# Recognizing an acyl carrier protein with an antibody Fv

This site on an acyl carrier protein from Actinomycetes mixes nonpolar side chains with hydroxyls, several carboxylates and an arginine. A binder must cover that surface while compensating each polar group it takes away from water.

Target: MSTDTIEAVRGVVAQHAALERDPATLAPDDDLFDAGMTSHRSVNLMMALEEELDVEFPDSALTRETFTSLRSIATAVDQVRG

Starting antibody: VH: EVQLVQSGAEVKKPGESLKISCKGSGYTFTDYHLSWVRQMPGKGLEWMGFIAPDDGDTNYAPSFQGQVTISADKSISTAYLQWSSLKASDTAMYYCARGQGEGTIHRFDSWGQGTLVTVSS VL: DIQMTQSPSSLSASVGDRVTITCRASQSVRSRLAWYQQKPGKAPKLLIYAASSLQSGVPSRFSGSGSGTDFTLTISSLQPEDFATYYCQQDYSSQGTFGQGTKVEIK

The two are predicted to dock like this:
Amino acid sequence: MSTDTIEAVRGVVAQHAALERDPATLAPDDDLFDAGMTSHRSVNLMMALEEELDVEFPDSALTRETFTSLRSIATAVDQVRG
Amino acid sequence: EVQLVQSGAEVKKPGESLKISCKGSGYTFTDYHLSWVRQMPGKGLEWMGFIAPDDGDTNYAPSFQGQVTISADKSISTAYLQWSSLKASDTAMYYCARGQGEGTIHRFDSWGQGTLVTVSS
Amino acid sequence: DIQMTQSPSSLSASVGDRVTITCRASQSVRSRLAWYQQKPGKAPKLLIYAASSLQSGVPSRFSGSGSGTDFTLTISSLQPEDFATYYCQQDYSSQGTFGQGTKVEIK
Repeated sequence: MSTDTIEAVRGVVAQHAALERDPATLAPDDDLFDAGMTSHRSVNLMMALEEELDVEFPDSALTRETFTSLRSIATAVDQVRG
Repeated sequence: EVQLVQSGAEVKKPGESLKISCKGSGYTFTDYHLSWVRQMPGKGLEWMGFIAPDDGDTNYAPSFQGQVTISADKSISTAYLQWSSLKASDTAMYYCARGQGEGTIHRFDSWGQGTLVTVSS
Repeated sequence: DIQMTQSPSSLSASVGDRVTITCRASQSVRSRLAWYQQKPGKAPKLLIYAASSLQSGVPSRFSGSGSGTDFTLTISSLQPEDFATYYCQQDYSSQGTFGQGTKVEIK
């Protein structure tokens, strides 16, 4: 996992996830659902990630576990990129 | 075996309230989104909205926002669709359908048998 | 929201025919497109997901293709049990949207 991918994900989260907590304050492993993520927000975030990072997540990556933290999202992005 | 079992057919009059149910079994209810889909007589499928049973989050299609309430009781693995005041135009078949995980909530790999709601004066 | 338009709305065909149904999205849904089959009085059944992936238990005569805005469901050799209504559905946004359906009838 690259730190660059985590920071790219943080940027998308800041723009699209509508979290009450400032994403700049999130550690890579902080639970996003504790920070205000919801099911429909995570779907909207998935769409934004695919568009801005030019990836298409496989079905196996589209789980609550994937969207639990900045690190887990970045892991899924890096796995798609190869 | 994944099963979604819906409550029985309903015959109602305009203005009455109604709550129909969908009970899931054979899977972890809180791991999947559950959607309601309307099919008016002779018409196509219309997605109404979903609920995430784990946290109670809902999302509605615009034409159904404020018209119905979707809810769930995760302790009994059951989702509900509810009207406070039925109209004749609510006459339709209503299906529940299980969506997959957070990012594929609209791929419906399991469906309930349908609940026919008839609203007539 | 994303609108899904199917064509044709109905068609008549004989057993053994090749049948093609199309679906157009009002904006790109990438490959997030599913196809369902529904017989009268029954719940819909998932056939194809991710535009071209065959759901487990679905016969190989069903295939899907396309990406972006234009998608096709093909039945290579129509069987008696395939006379039904078929729906596309985008699986891309938080708002699920079905096409209006295509009824396949016996000629």

Structures and outcomes alike are computed predictions, untested by experiment. Numbering runs sequentially along each chain and follows no antibody scheme. Each variant is made from the best design so far, and only improvements are carried forward.

## The charged rim

Relative to the starting design, heavy-chain D to Y at position 54 seems to leave predicted complex formation about unchanged. A salt bridge with target R64 gives way to packing against the same arginine, which may offset the lost charge pair.

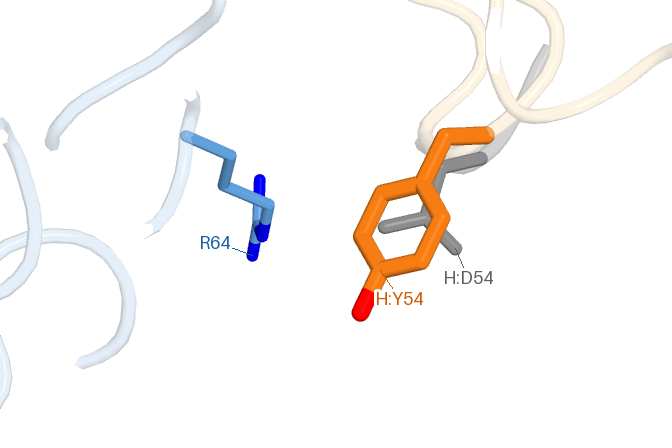
Heavy-chain D to Y at position 54 beside target R64, with the old side chain gray, the new one orange and the target blue. These views use one predicted model apiece and draw its polar contacts as dashes; a bond that most other predictions lack is treated as absent in the text.

Light-chain R to W at position 32 with S to M at position 94 is likely a large setback. Beforehand, light-chain R32 pairs with target E50 and hydrogen-bonds to the target F57 backbone, while light-chain S94 contacts target V43 and N44. Both replacements are bulkier and less polar, but the variant cannot be placed reliably, so the cause is uncertain.

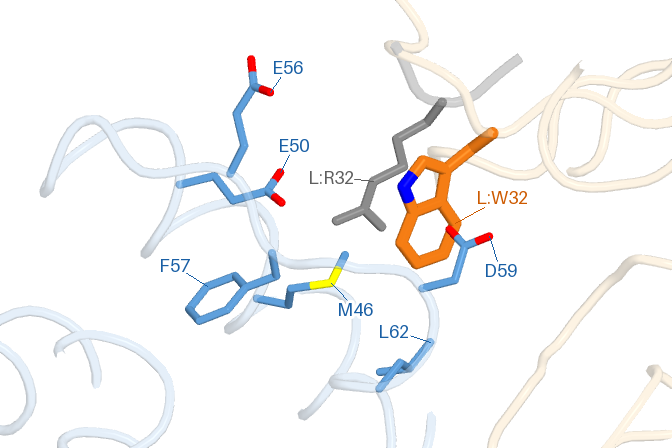
Light-chain R to W at position 32, with target E50, F57 and their neighbors.

The predicted binding call for heavy-chain A to P at position 52 with R to Y at position 107 is a loss. The alanine only grazes target S39, whereas the arginine forms a salt bridge with target D59. No dependable structure emerges; lost charge or a proline-constrained loop could be responsible.

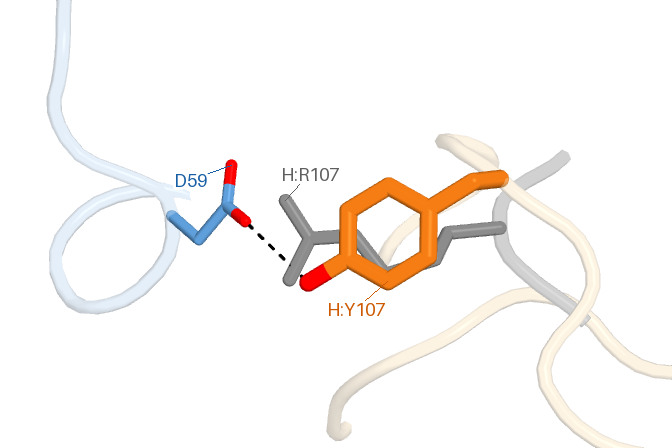
Heavy-chain R to Y at position 107, with target D59.

## The central surface and its borders

As for light-chain S to P at position 93, the antibody is predicted to bind about as well as before. Proline keeps the packing against target M47 and adds V43, but hydrogen bonds to target S39 and F57 disappear elsewhere, perhaps cancelling the benefit.

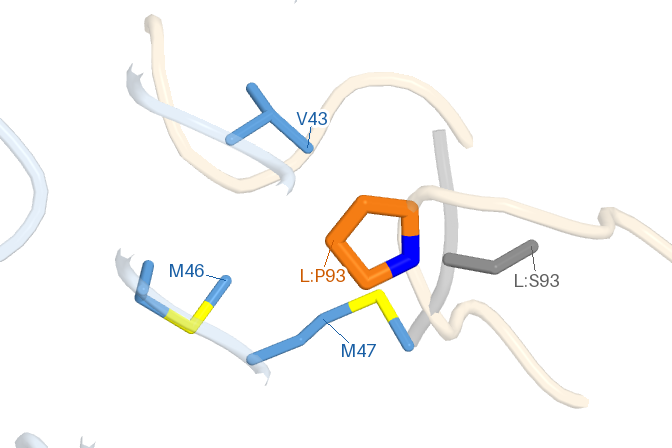
Light-chain S to P at position 93, with target V43, M46 and M47.

Relative to the best design so far, heavy-chain D to E at position 55 with G to L at position 103 is predicted to favor complex formation. Both original residues merely skim the target. The longer glutamate reaches target T38 and hydrogen-bonds to S39, while leucine lies against target S42, L62, T63 and F67. Added reach and nonpolar burial may both contribute, and both mutations are kept.

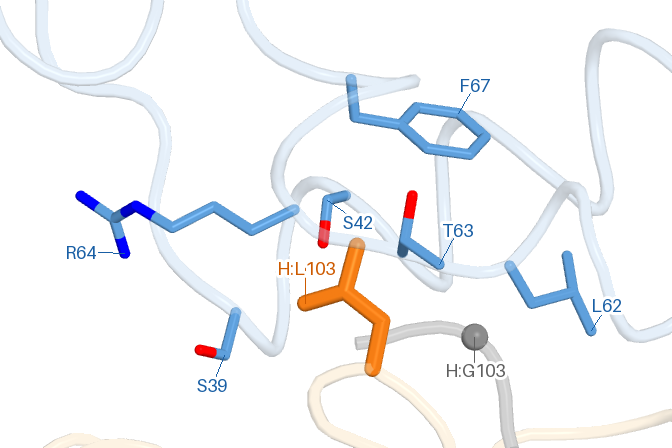
Heavy-chain G to L at position 103 near target S42, L62, T63 and F67, with the old binder laid onto the new pose.

Heavy-chain F to T at position 50 with L to T at position 103 is likely a setback. Threonine 50 scarcely reaches target H40, where the ring rested. Threonine 103 retains target L62 and F67 but exchanges S42 and T63 for V43 and M46. Smaller side chains plausibly bury less surface.

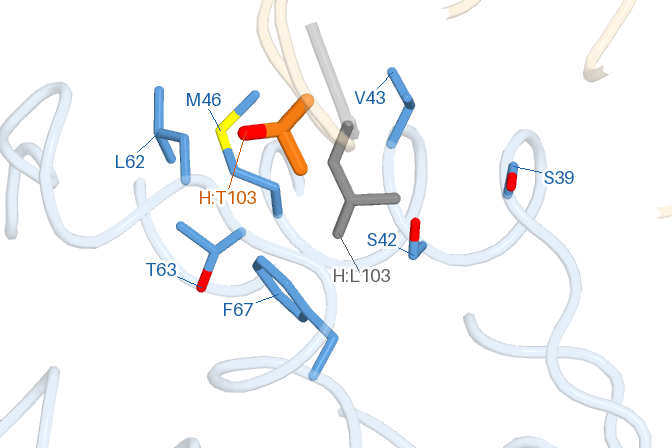
Heavy-chain L to T at position 103, with target V43, M46, L62 and F67.

The computed binding call for light-chain S to D at position 31 with R to L at position 32 is a loss. Position 31 trades a backbone hydrogen bond to target E56 for a negative charge beside that carboxylate. Leucine touches target L62 but surrenders the salt bridge to E50. Both changes appear poorly matched to this acidic border.

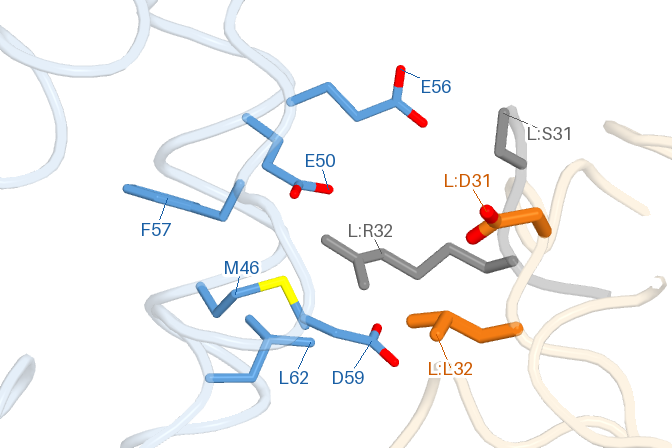
Light-chain S to D at position 31 and R to L at position 32, with target E50, E56 and L62.

As for heavy-chain L to Q at position 103 with light-chain A to P at position 50, predicted binding ends up worse. Glutamine hydrogen-bonds to target S42 but lacks leucine's packing against F67, suggesting that nonpolar contact matters here. Light-chain position 50 makes no lasting contact either way, although neighboring light-chain Y49 loses touch with target D59.

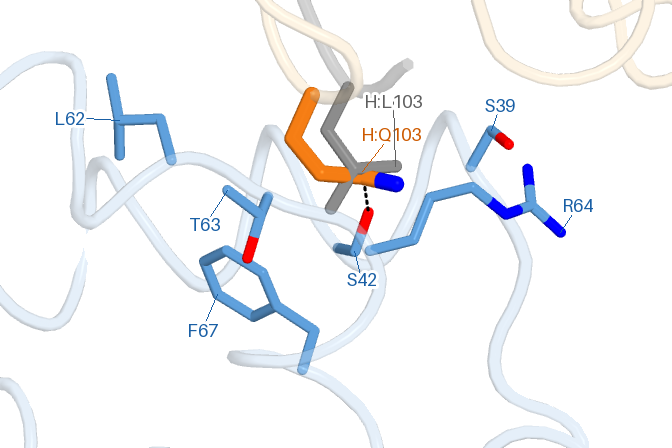
Heavy-chain L to Q at position 103, with target S42, L62 and F67.

Against the best design so far, heavy-chain A to S at position 52 with light-chain R to H at position 30 is predicted to disfavor complex formation. Position 52 remains marginal to the interface. Arginine's hydrogen bonds to the target backbone at E50 and V55 vanish, probably because histidine is too short.

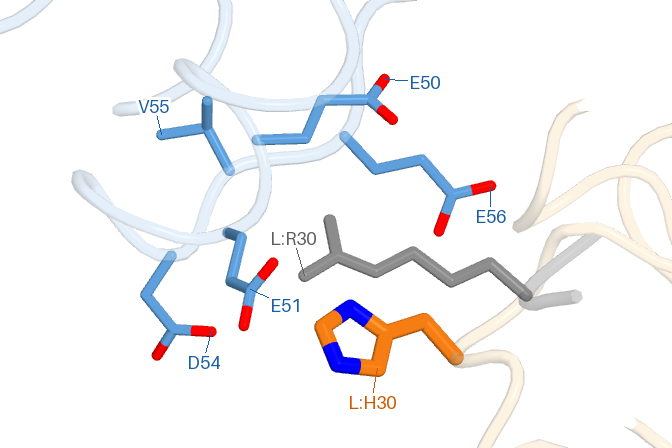
Light-chain R to H at position 30, with target E50, D54, V55 and E56.

## Around target S39 and along the acidic border

Heavy-chain H to F at position 33 is likely an improvement. Histidine rests against target S39 alone, whereas phenylalanine also covers H40 and V43. The larger, nonpolar ring apparently fits this helical surface better, and it is kept.

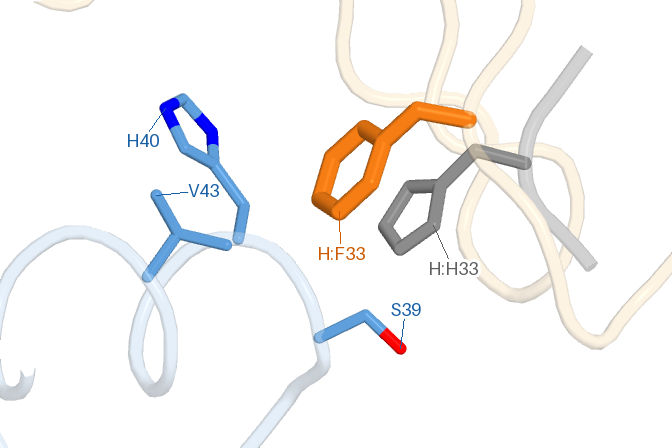
Heavy-chain H to F at position 33, with target S39, H40 and V43.

The modelled binding call for heavy-chain F to T at position 33 with L to I at position 103 is a loss. Threonine retains none of the ring's contacts. Isoleucine preserves much of leucine's packing but loses target S39, V43 and a backbone hydrogen bond with L62. Either mutation could carry the cost.

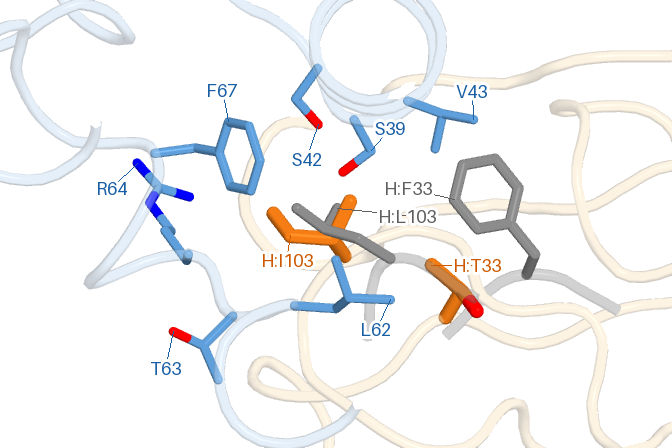
Heavy-chain F to T at position 33 and L to I at position 103, with target S39, V43, L62 and F67.

As for heavy-chain D to I at position 54 with light-chain R to H at position 32, the antibody is expected to bind better. Isoleucine gives up aspartate's bonds to target S39 and R64, while heavy-chain E55 gains hydrogen bonds to that serine. Histidine holds target E50 through a hydrogen bond in place of a salt bridge. The contacts do not clearly explain the gain, though relief of repulsion between adjacent heavy-chain carboxylates is possible. Both mutations are kept.

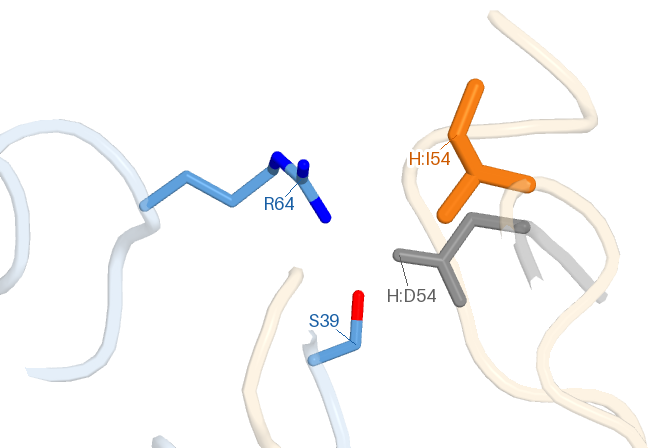
Heavy-chain D to I at position 54, with target S39 and R64.

Relative to the best design so far, light-chain V to I at position 29 seems to leave predicted complex formation essentially unaffected. Neither side chain steadily touches the target, and valine stays.

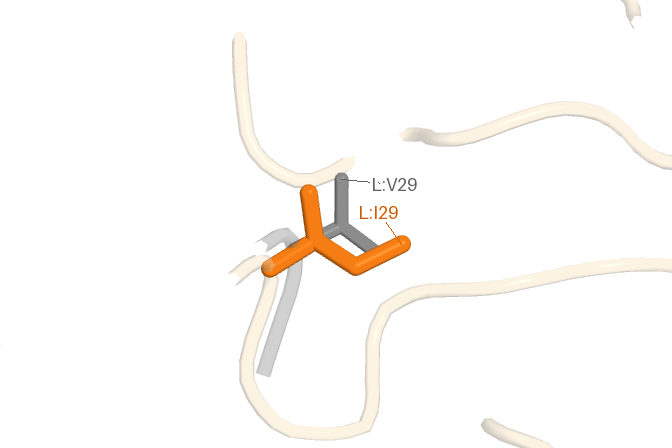
Light-chain V to I at position 29, with no target residue close enough to draw.

Heavy-chain F to Y at position 33 with F to W at position 50 is likely a major setback. Tyrosine gains a hydrogen bond to the target S39 backbone but leaves H40, which tryptophan still contacts. Heavy-chain L103 loses some packing, and light-chain S94 loses its hydrogen bond to target H40. The larger side chains may disturb the surrounding fit.

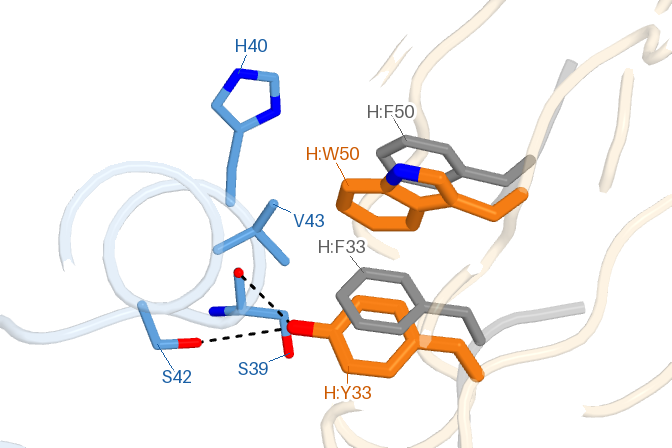
Heavy-chain F to Y at position 33 and F to W at position 50, with target S39, H40, S42 and V43.

## The approach to target R64

The predicted binding call for heavy-chain E to R at position 55 with light-chain R to H at position 30 is a large loss. The original residues form salt bridges with target R64 and D54, respectively. Charge reversal near target R64 could be repulsive, but no reliable structure is available to support this.

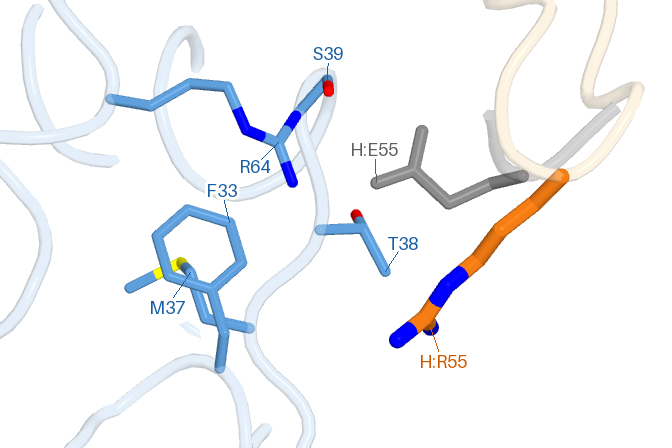
Heavy-chain E to R at position 55 near target T38, S39 and R64, with the variant laid onto the earlier design's pose.

As for heavy-chain E to L at position 55 with E to M at position 102, predicted binding ends up far worse. The first glutamate engages target T38, S39 and R64, and the second hydrogen-bonds to the target R64 backbone. Neither replacement holds a steady contact, suggesting that this region needs polar partners.

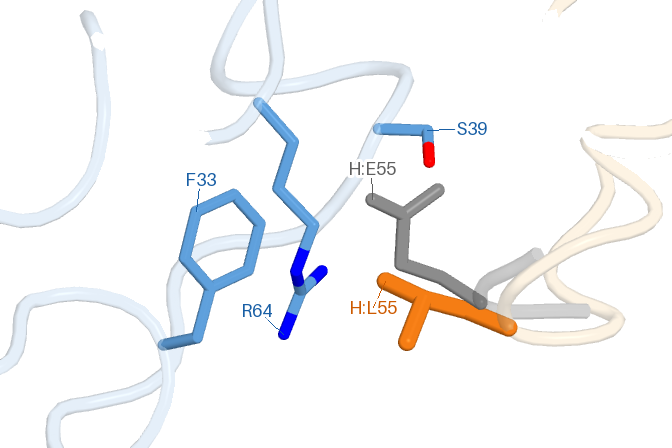
Heavy-chain E to L at position 55 near target S39 and R64, with the old binder laid onto the new pose.

Compared with the best design so far, heavy-chain D to W at position 31 is predicted to leave complex formation much the same. Both residues only brush target R64, and aspartate stays.

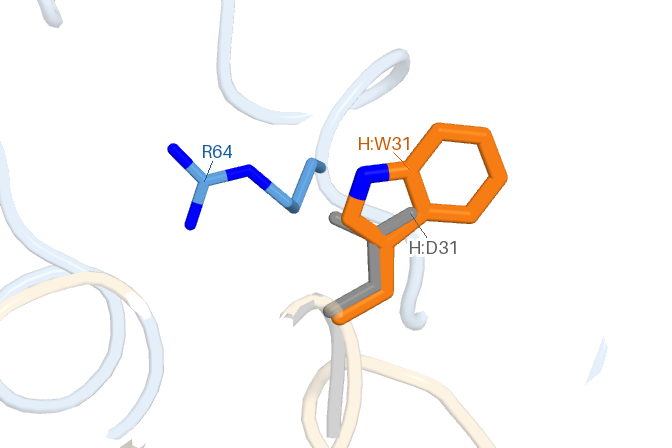
Heavy-chain D to W at position 31, with target R64.

## The whole interface

The best design overall carries heavy-chain F33, I54, E55 and L103 with light-chain H32. Its interface is confidently modelled, and its predicted binding is far better than that of the starting antibody.

Final antibody: VH: EVQLVQSGAEVKKPGESLKISCKGSGYTFTDYFLSWVRQMPGKGLEWMGFIAPIEGDTNYAPSFQGQVTISADKSISTAYLQWSSLKASDTAMYYCARGQGELTIHRFDSWGQGTLVTVSS VL: DIQMTQSPSSLSASVGDRVTITCRASQSVRSHLAWYQQKPGKAPKLLIYAASSLQSGVPSRFSGSGSGTDFTLTISSLQPEDFATYYCQQDYSSQGTFGQGTKVEIK

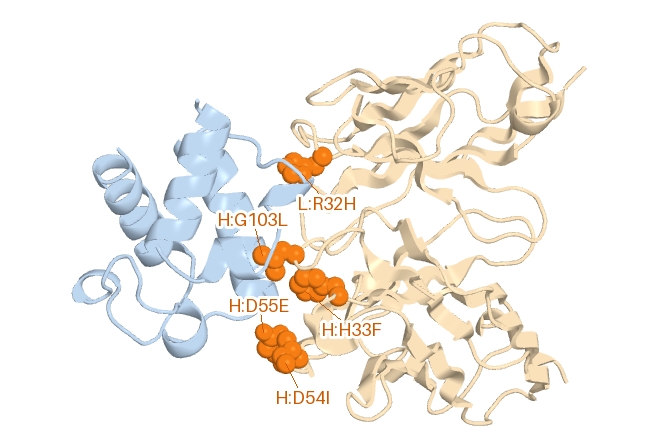
The final complex, with the target pale blue, the binder pale orange and side chains that differ from the start as orange spheres.

The predictions favor a closely fitted nonpolar center: heavy-chain F33 and F50 around target H40, heavy-chain I105 on target V43, and heavy-chain L103 against target L62 and F67. Around it they favor polar partners, with heavy-chain E55 and E102 facing the target's S39 and R64 region, and light-chain R30, S31 and H32 meeting target D54, E56 and E50. Among the retained mutations, only heavy-chain F33 is tested alone, so the other preferences are less certain.

Variants fare worse when they shrink the central side chains, enlarge both phenylalanines, replace the contacting glutamates or bring negative charge to the acidic border. The same holds for those that put a nonpolar residue at light-chain position 32 or replace light-chain R30 or heavy-chain R107. Extra bulk at light-chain position 29 or heavy-chain position 31, which hardly reach the target, brings no predicted benefit.